User: What is the target, and where does the binder sit on it?

Expert: The target is a DUF3828 domain-containing protein. The site is made mostly of loops, with aromatic residues and prolines lying among acidic side chains, and the design is a helical minibinder of 63 residues. All structures and binding outcomes here are computer predictions, not measurements.

User: Here is the target sequence: MRLNAIFLAMCFTVGGLSNALAAQTATELAKAFCQTRVEDNAAGTRNLLTPSLRDAVAEAENRNDAIAKANPDDKPPFGDGIPYQTYPDLAPVCEPGTVTDTDGRTLVEVSYKFPQTPEAGWTDRIAVLSTPEGWLIDDVLYEAPADQTEALTLRMVLESAFDD

And here is the starting binder: MAEKFTAKRGRELFEELFPGVDPEEIPASVIGRRFLEKLAENSNKKVNYEDIIIAIYKYFSKR

The two are predicted to dock like this:
């Protein structure tokens, strides 16, 4: 009856919150990622990551903060934050773009745009995974020079920033 | 490598690449892309691409 429909809707609402963030599509995940970037919401960005990437980010944040505290007159390797995007600019617009499935990986373009300065924009890609809890971000591929065949990634930068 | 790219060197490179331009009139991405291109050209066997991202964040996160 109508009570059964309401009961089902309430159950979907609870599961839908988790599934709505990551169960829908790779593009919807990229849209959520873009929203965190235009809002300068690093905590929100971290919530969209796979557990593996989130752990790598947390370790890097801890090491970056420790260096900053030990050297208050100098900026640490990542300055004010984890490099979730090629350039640290706060773009007013971020939009998902082309989805590519290659070599078992799903990549979604994310384009940062400055309506008043169109030449300032750039495009990154995020590597995304479908999990039982929905779609999550497993890496960021930075804008590469046109002649570069190998994309530099967030995982590489996190691993190398504190060497030596 | 990354430690030798100081704020002073960044200002000098900026004046070389954008002579007479007010840096507040140009987005950091425009400046950073030109820096990356110039550094890669001049340091063809030395600047790790990872170091370039680190340098961008170190020098353009609130100068």
């Amino acid at each position: 009856m109508r009570l059964n429909a309401i009961f089902l809707a309430m159950c979907f609402t609870v599961g839908g919150l988790s599934n709505a963030l990551a169960a829908q599509t790779a593009t919807e995940l990229a849209k959520a990622f873009c929203q965190t970037r235009v809002e300068d919401n690093a905590a929100g960005t971290r919530n969209l990551l796979t557990p593996s990437l989130r752990d790598a980010v947390a370790e890097a944040e801890n090491r970056n903060d420790a260096i900053a505290k030990a050297n208050p007159d100098d900026k640490p390797p990542f300055g004010d934050g984890i490099p979730y995007q090629t350039y640290p600019d706060l773009a007013p617009v971020c939009e998902p773009g082309t989805v590519t499935d290659t070599d078992g990986r799903t990549l979604v373009e994310v384009s940062y745009k400055f309506p008043q300065t169109p030449e300032a924009g750039w495009t990154d890609r995020i590597a995304v995974l479908s999990t039982p809890e929905g779609w999550l971000i497993d890496d960021v591929l930075y804008e590469a020079p046109a002649d570069q065949t190998e994309a530099l990634t967030l995982r590489m930068v996190l691993e190398s920033a504190f060497d030596d | 490598m990354a430690e030798k790219f100081t704020a002073k060197r960044g200002r000098e490179l900026f004046e070389e690449l954008f002579p007479g331009v007010d840096p507040e009139e140009i987005p950091a991405s425009v400046i950073g892309r030109r820096f990356l291109e110039k550094l890669a050209e001049n340091s063809n066997k030395k600047v790790n691409y990872e170091d370039i991202i680190i340098a961008i964040y170190k020098y353009f996160s609130k100068r």

How do they meet?

Expert: The binder's second helix begins against target Tyr87, Asp89 and Ala120. Its third helix covers a largely nonpolar surface that includes target Phe78, Pro83, Pro88, Leu152 and Val157.

User: What happens on mutating the binder's proline 27 to glutamate and lysine 62 to serine?

Expert: This mutant is a poorer predicted binder than the start. Binder Pro27 rests on target Ala120 just ahead of the second helix, while Lys62 only grazes target Asp80. The mutant cannot be placed reliably. Losing proline's rigidity may matter, but the two mutations cannot be separated.

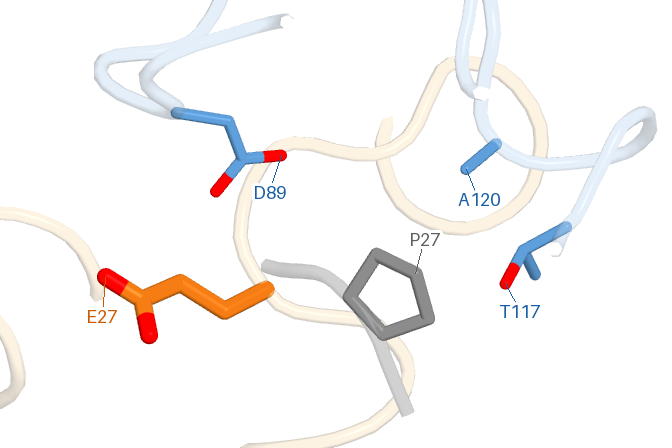
Proline 27 to glutamate near target Asp89 and Ala120, with the old side chain gray, the new one orange and target residues blue. In every panel, a dashed line is a polar contact in that particular model; the discussion ignores those that don't recur across predictions.

User: What about proline 27 to tyrosine with isoleucine 53 to threonine?

Expert: The pair is predicted to weaken binding. Binder Ile53, in the third helix, nestles among target Pro83, Tyr142, Leu152 and Val157. A smaller, polar threonine plausibly suits that greasy patch less well, though the proline is also gone and the new contacts are uncertain.

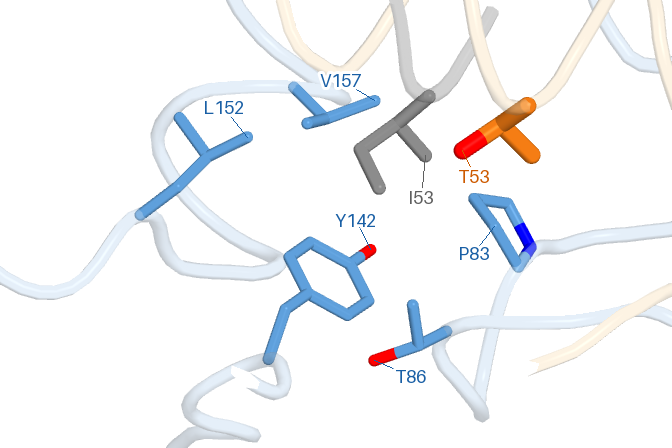
Isoleucine 53 to threonine among target Pro83, Tyr142, Leu152 and Val157.

User: And alanine 28 to asparagine with lysine 58 to glutamate?

Expert: Together they are predicted to be harmful. The backbone of binder Ala28 hydrogen-bonds to target Asp89, and binder Lys58 lies against target Lys75. No dependable arrangement emerges for the mutant, so repulsion between the new glutamate and nearby target Asp74 is only a possibility.

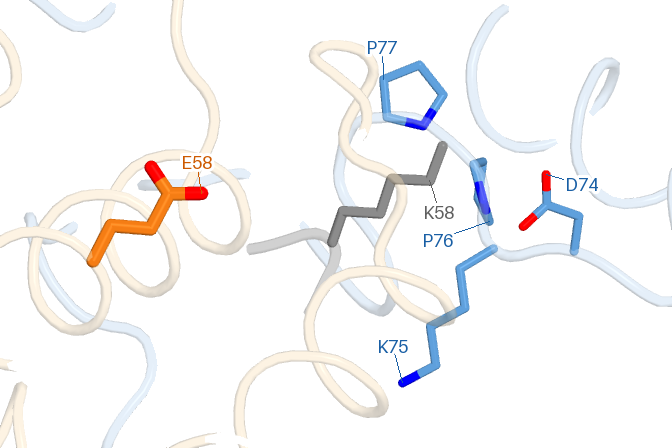
Lysine 58 to glutamate beside target Asp74, Lys75 and Pro77.

User: How does isoleucine 54 to tryptophan fare, with lysine 62 to proline?

Expert: Predicted binding is about the same, so the start remains the best design so far. Binder Ile54 touches target Pro77 and Ala161, and Lys62 is peripheral. The bulky ring seems tolerated, although where it settles is unclear.

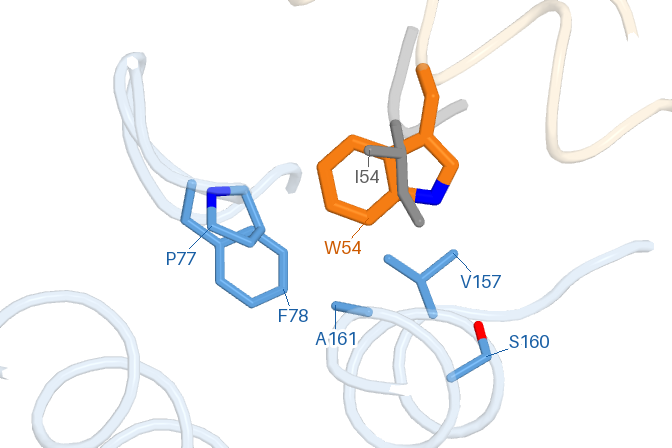
Isoleucine 54 to tryptophan near target Pro77, Phe78 and Ala161.

User: What of isoleucine 53 to leucine and isoleucine 54 to arginine?

Expert: They are predicted to be harmless but bring no gain, and are not kept. Binder Leu53 retains target Tyr142 and Leu152, trading Pro83 and Val157 for Thr86. Arg54 exchanges nonpolar packing for a hydrogen bond to the backbone of target Ser160. Binder Glu50 also bonds to that serine, while it and Lys58 lose some packing. The gains and losses may cancel.

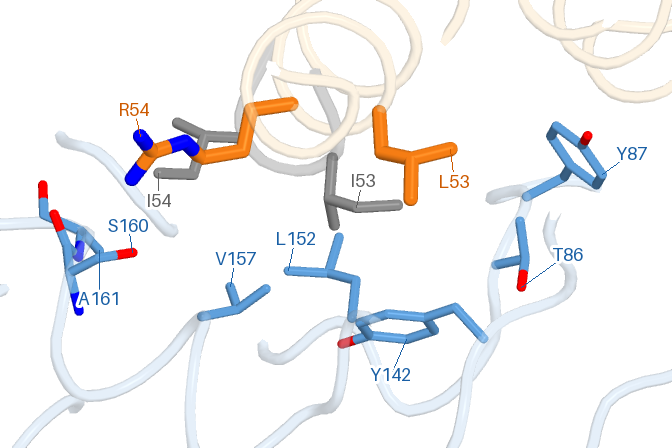
Isoleucine 53 to leucine and isoleucine 54 to arginine, with target Thr86, Tyr142, Leu152 and Ser160.

User: What does serine 29 to lysine do?

Expert: It is predicted to diminish binding. Binder Ser29, in the second helix, fits against target Tyr87 and Trp122 and hydrogen-bonds to Asp89 and the backbone of Ala120. A long lysine probably cannot reproduce those short-range bonds, and its own position is unresolved in this mutant.

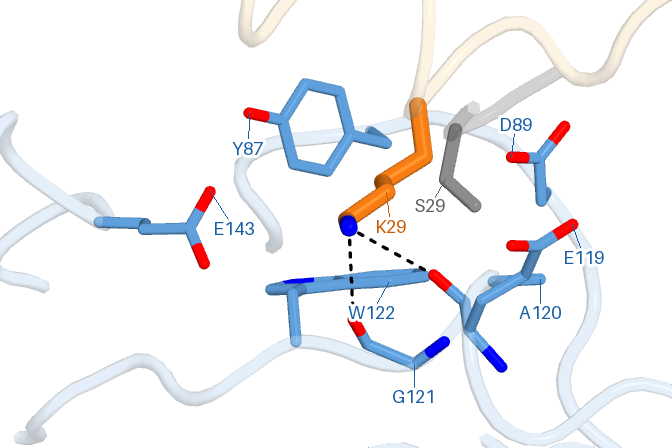
Serine 29 to lysine among target Tyr87, Asp89, Ala120 and Trp122.

User: And proline 27 to phenylalanine?

Expert: The result is a poorer predicted binder, with no trustworthy geometry. This single mutation points to the proline itself. Its compact ring may both fit target Ala120 and steady the binder's loop in a way phenylalanine cannot.

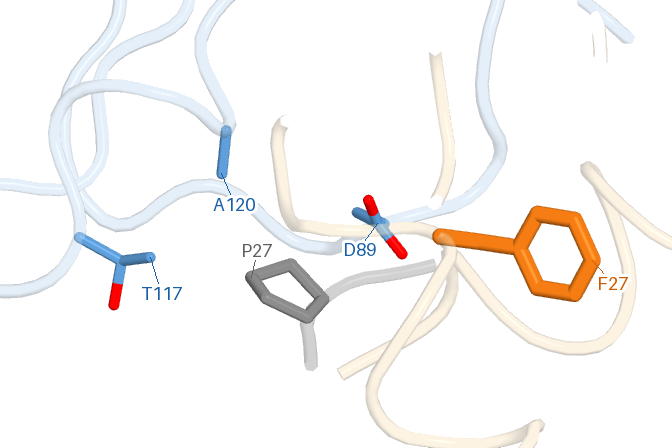
Proline 27 to phenylalanine near target Asp89, Thr117 and Ala120.

User: Suppose we change arginine 33 to leucine and phenylalanine 60 to tryptophan?

Expert: Binding is predicted to weaken. Binder Arg33 forms a salt bridge with target Glu143 and a hydrogen bond to the backbone of Gly121, whereas binder Phe60 just brushes target Pro88. A leucine side chain can make neither polar interaction, but with the mutant's placement unknown, the tryptophan may share the blame.

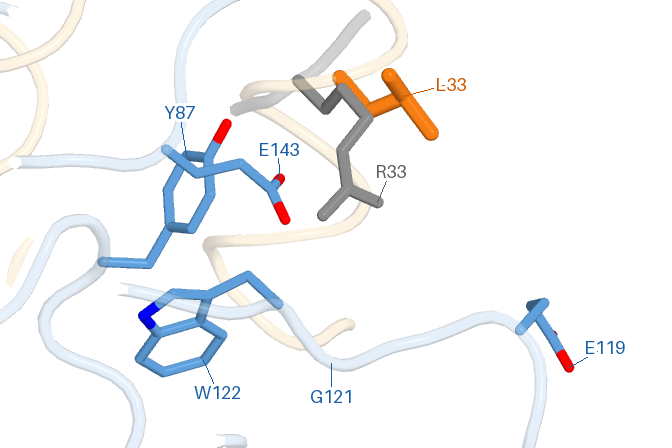
Arginine 33 to leucine beside target Gly121 and Glu143.

User: What about alanine 7 to glutamate with tyrosine 49 to lysine?

Expert: This is a far better predicted binder, and it becomes the best design so far. Binder position 7, in the first helix, has no stable target contact before or after. Tyr49 leans on target Pro145 and Leu152, while its replacement only skims Gln148 and Leu152. Binder Ile54 gains target Val157. These contacts do not explain so large a gain. Lysine may suit the acidic surroundings, but neither mutation is tested alone.

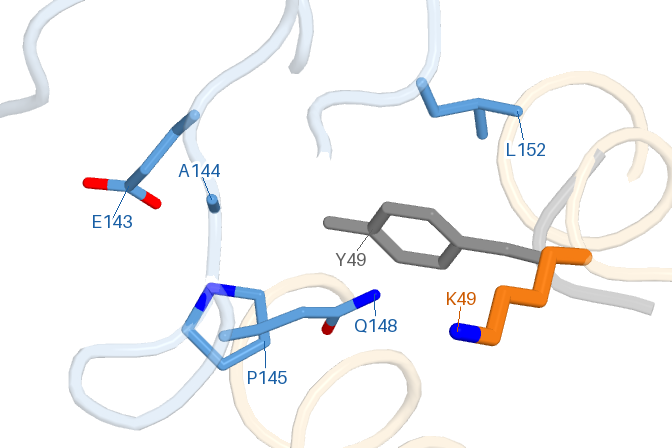
Tyrosine 49 to lysine near target Pro145, Gln148 and Leu152.

User: From there, what does glutamate 50 to alanine do?

Expert: It is predicted to strengthen binding and is carried forward. Binder Glu50 lies across target Leu152, Met156, Val157 and Ser160. Alanine keeps only Val157, and binder Ile56 loses target Tyr87. Removing a charge from a mostly nonpolar surface may outweigh the lost contact, since stripping water from a carboxylate is costly.

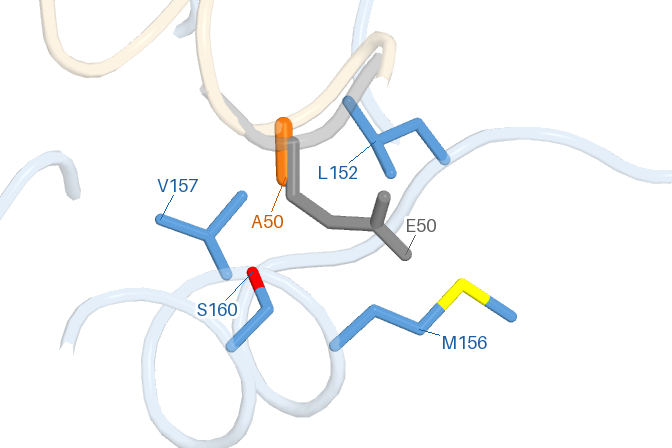
Glutamate 50 to alanine against target Leu152, Met156, Val157 and Ser160.

User: How does proline 27 to phenylalanine fare on this design?

Expert: It is predicted to be very harmful. Proline's fit against target Ala120 is given up, and no clear binding arrangement replaces it. The gains elsewhere apparently do not free this loop position.

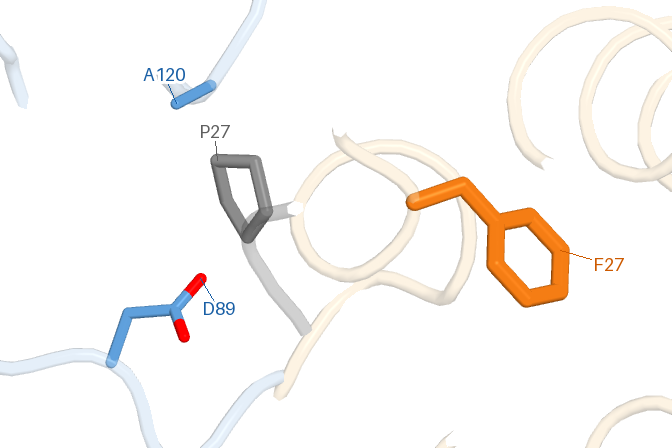
Proline 27 to phenylalanine beside target Asp89 and Ala120.

User: And serine 29 to lysine on this design?

Expert: Predicted binding diminishes sharply. The serine still bonds to target Asp89 and Ala120 beforehand, and the mutant cannot be positioned with confidence. Its hydroxyl seems important in this setting.

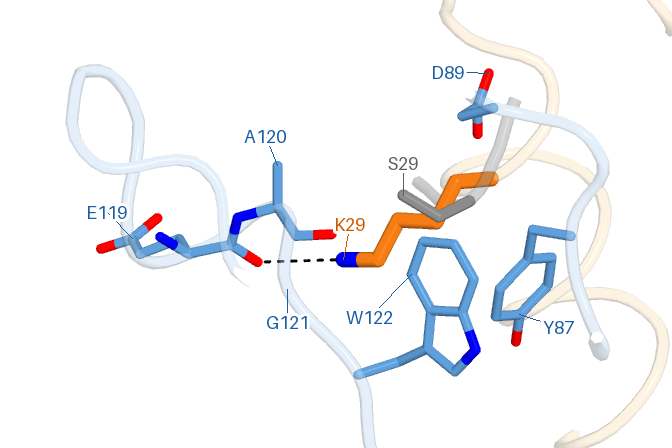
Serine 29 to lysine near target Tyr87, Asp89 and Ala120.

User: What about alanine 28 to glutamine with leucine 36 to valine?

Expert: That makes a much poorer predicted binder. Binder Gln28 keeps alanine's contact with target Pro88 and its backbone bond to Asp89, and adds packing on Asp89. The shorter Val36, however, no longer reaches target Tyr87, and binder Ser29 loses its side-chain bond to Asp89. Contacts also shift at binder Val30, Lys49 and Ala50. The second helix may be seated less well, through either mutation.

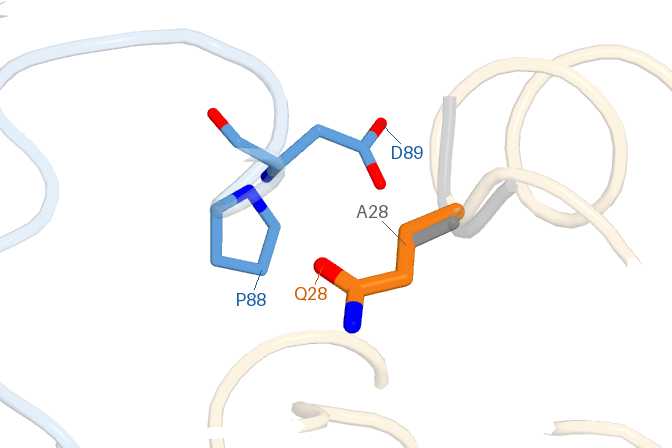
Alanine 28 to glutamine beside target Pro88 and Asp89.

User: What if proline 27 to phenylalanine and serine 29 to lysine come together?

Expert: The combination is predicted to weaken binding greatly. It removes both the proline resting on target Ala120 and the serine bonded to target Asp89, leaving the new contacts undetermined. Neither mutation rescues the other.

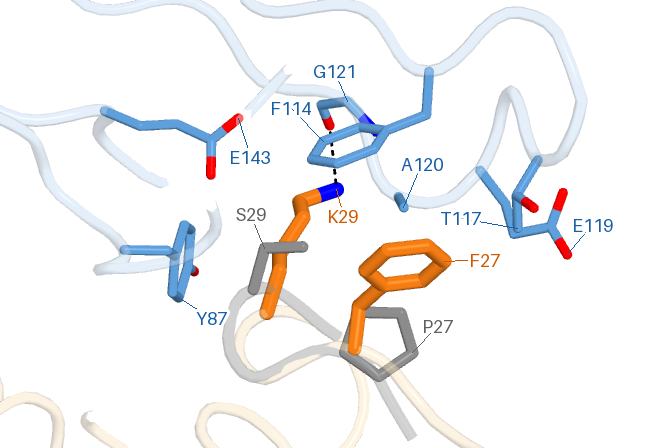
Serine 29 to lysine and proline 27 to phenylalanine, with target Tyr87, Ala120 and Glu143.

User: And isoleucine 54 to leucine with tyrosine 59 to methionine?

Expert: These are predicted to boost binding, and both are kept. Binder Leu54 holds on to target Val157 and Ala161 and reaches Phe78 in place of Pro77, perhaps because it branches farther from the backbone. Position 59 makes no lasting target contact either way, though an indirect effect is possible. Binder Glu7 now forms a salt bridge with target Lys75, which also comes near the like charge of binder Arg11. Meanwhile, Ser29 loses its side-chain bond to target Asp89, Leu36 leaves target Tyr87, and Ala50 leaves target Val157.

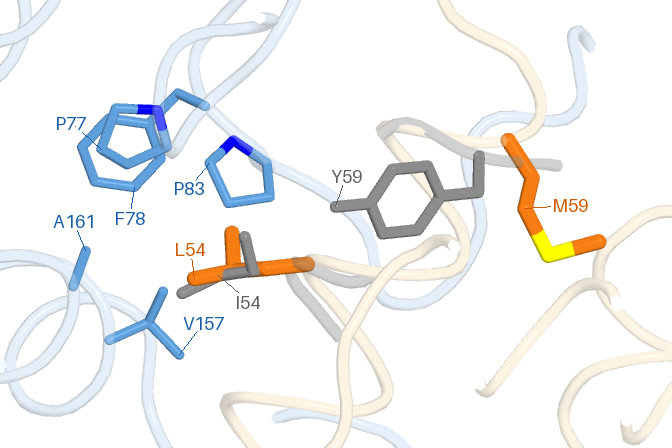
Isoleucine 54 to leucine and tyrosine 59 to methionine, with target Pro77, Phe78, Val157 and Ala161.

User: What does serine 29 to lysine do with phenylalanine 60 to leucine?

Expert: The pair is predicted to be helpful, and this mutant becomes the best design so far. Binder Lys29 gives up serine's hydrogen bonds and its contact with target Trp122, but lies along Tyr87 and Ala120 and forms a salt bridge with Glu143. Leu60 touches target Pro88, as phenylalanine does by this stage. Binder Ala28 gains target Tyr87, Val30 loses target Glu119, and Arg33 loses its bonds to the target backbone.

This same lysine is predicted to be harmful in earlier designs. Serine may be cheaper to replace once its side-chain bond to target Asp89 has gone, or Leu60 may allow a different fit. No mutant separates these explanations.

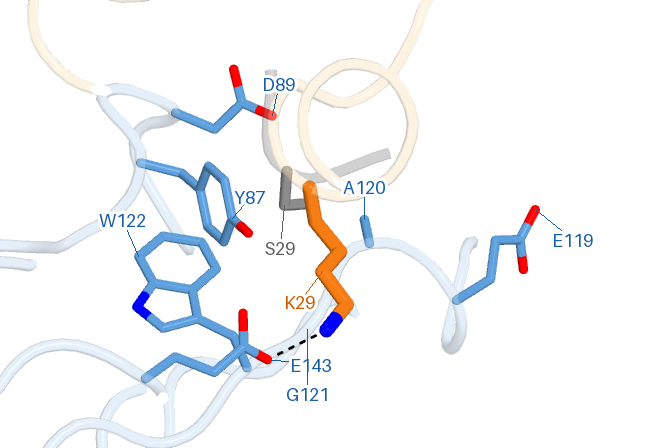
Serine 29 to lysine among target Tyr87, Asp89, Ala120 and Glu143.

User: Which design is best overall?

Expert: That last mutant, a far better predicted binder than the start, with a confidently modelled interface. It carries alanine 7 to glutamate, serine 29 to lysine, tyrosine 49 to lysine, glutamate 50 to alanine, isoleucine 54 to leucine, tyrosine 59 to methionine and phenylalanine 60 to leucine.

Its sequence is: MAEKFTEKRGRELFEELFPGVDPEEIPAKVIGRRFLEKLAENSNKKVNKADIILAIYKMLSKR

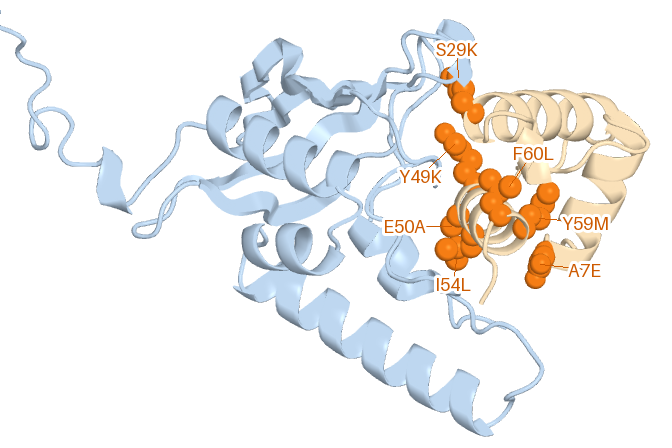
The whole final complex, with the target pale blue, the binder pale orange and side chains that differ from the start as orange spheres.

User: So what does this target want from a binder?

Expert: The predictions favor a nonpolar face on the binder's third helix: Ile53 against target Thr86 and Tyr142, Leu54 against Phe78, Val157 and Ala161, and Ile56 and Leu60 against Pro88. Binder Tyr57, never varied, contacts target Pro83, Tyr87 and Pro88 and bonds to the backbone of Gln85. Beside target Leu152, they favor a small, uncharged residue at binder position 50, and lysine at 49, at least together with Glu7.

Salt bridges border this face, from binder Glu7, Lys29 and Arg63 to target Lys75, Glu143 and Asp80 respectively. At the start of the second helix, the predictions favor compact Pro27 on target Ala120 and Ala28 with its backbone bonded to target Asp89.

They argue against replacing binder Pro27, keeping glutamate at 50, or putting lysine at 29 while the serine's side chain still bonds to target Asp89. Threonine at 53, glutamate at 58, leucine at 33, valine at 36 and larger amides at 28 also look unfavorable, though each is seen only alongside another mutation.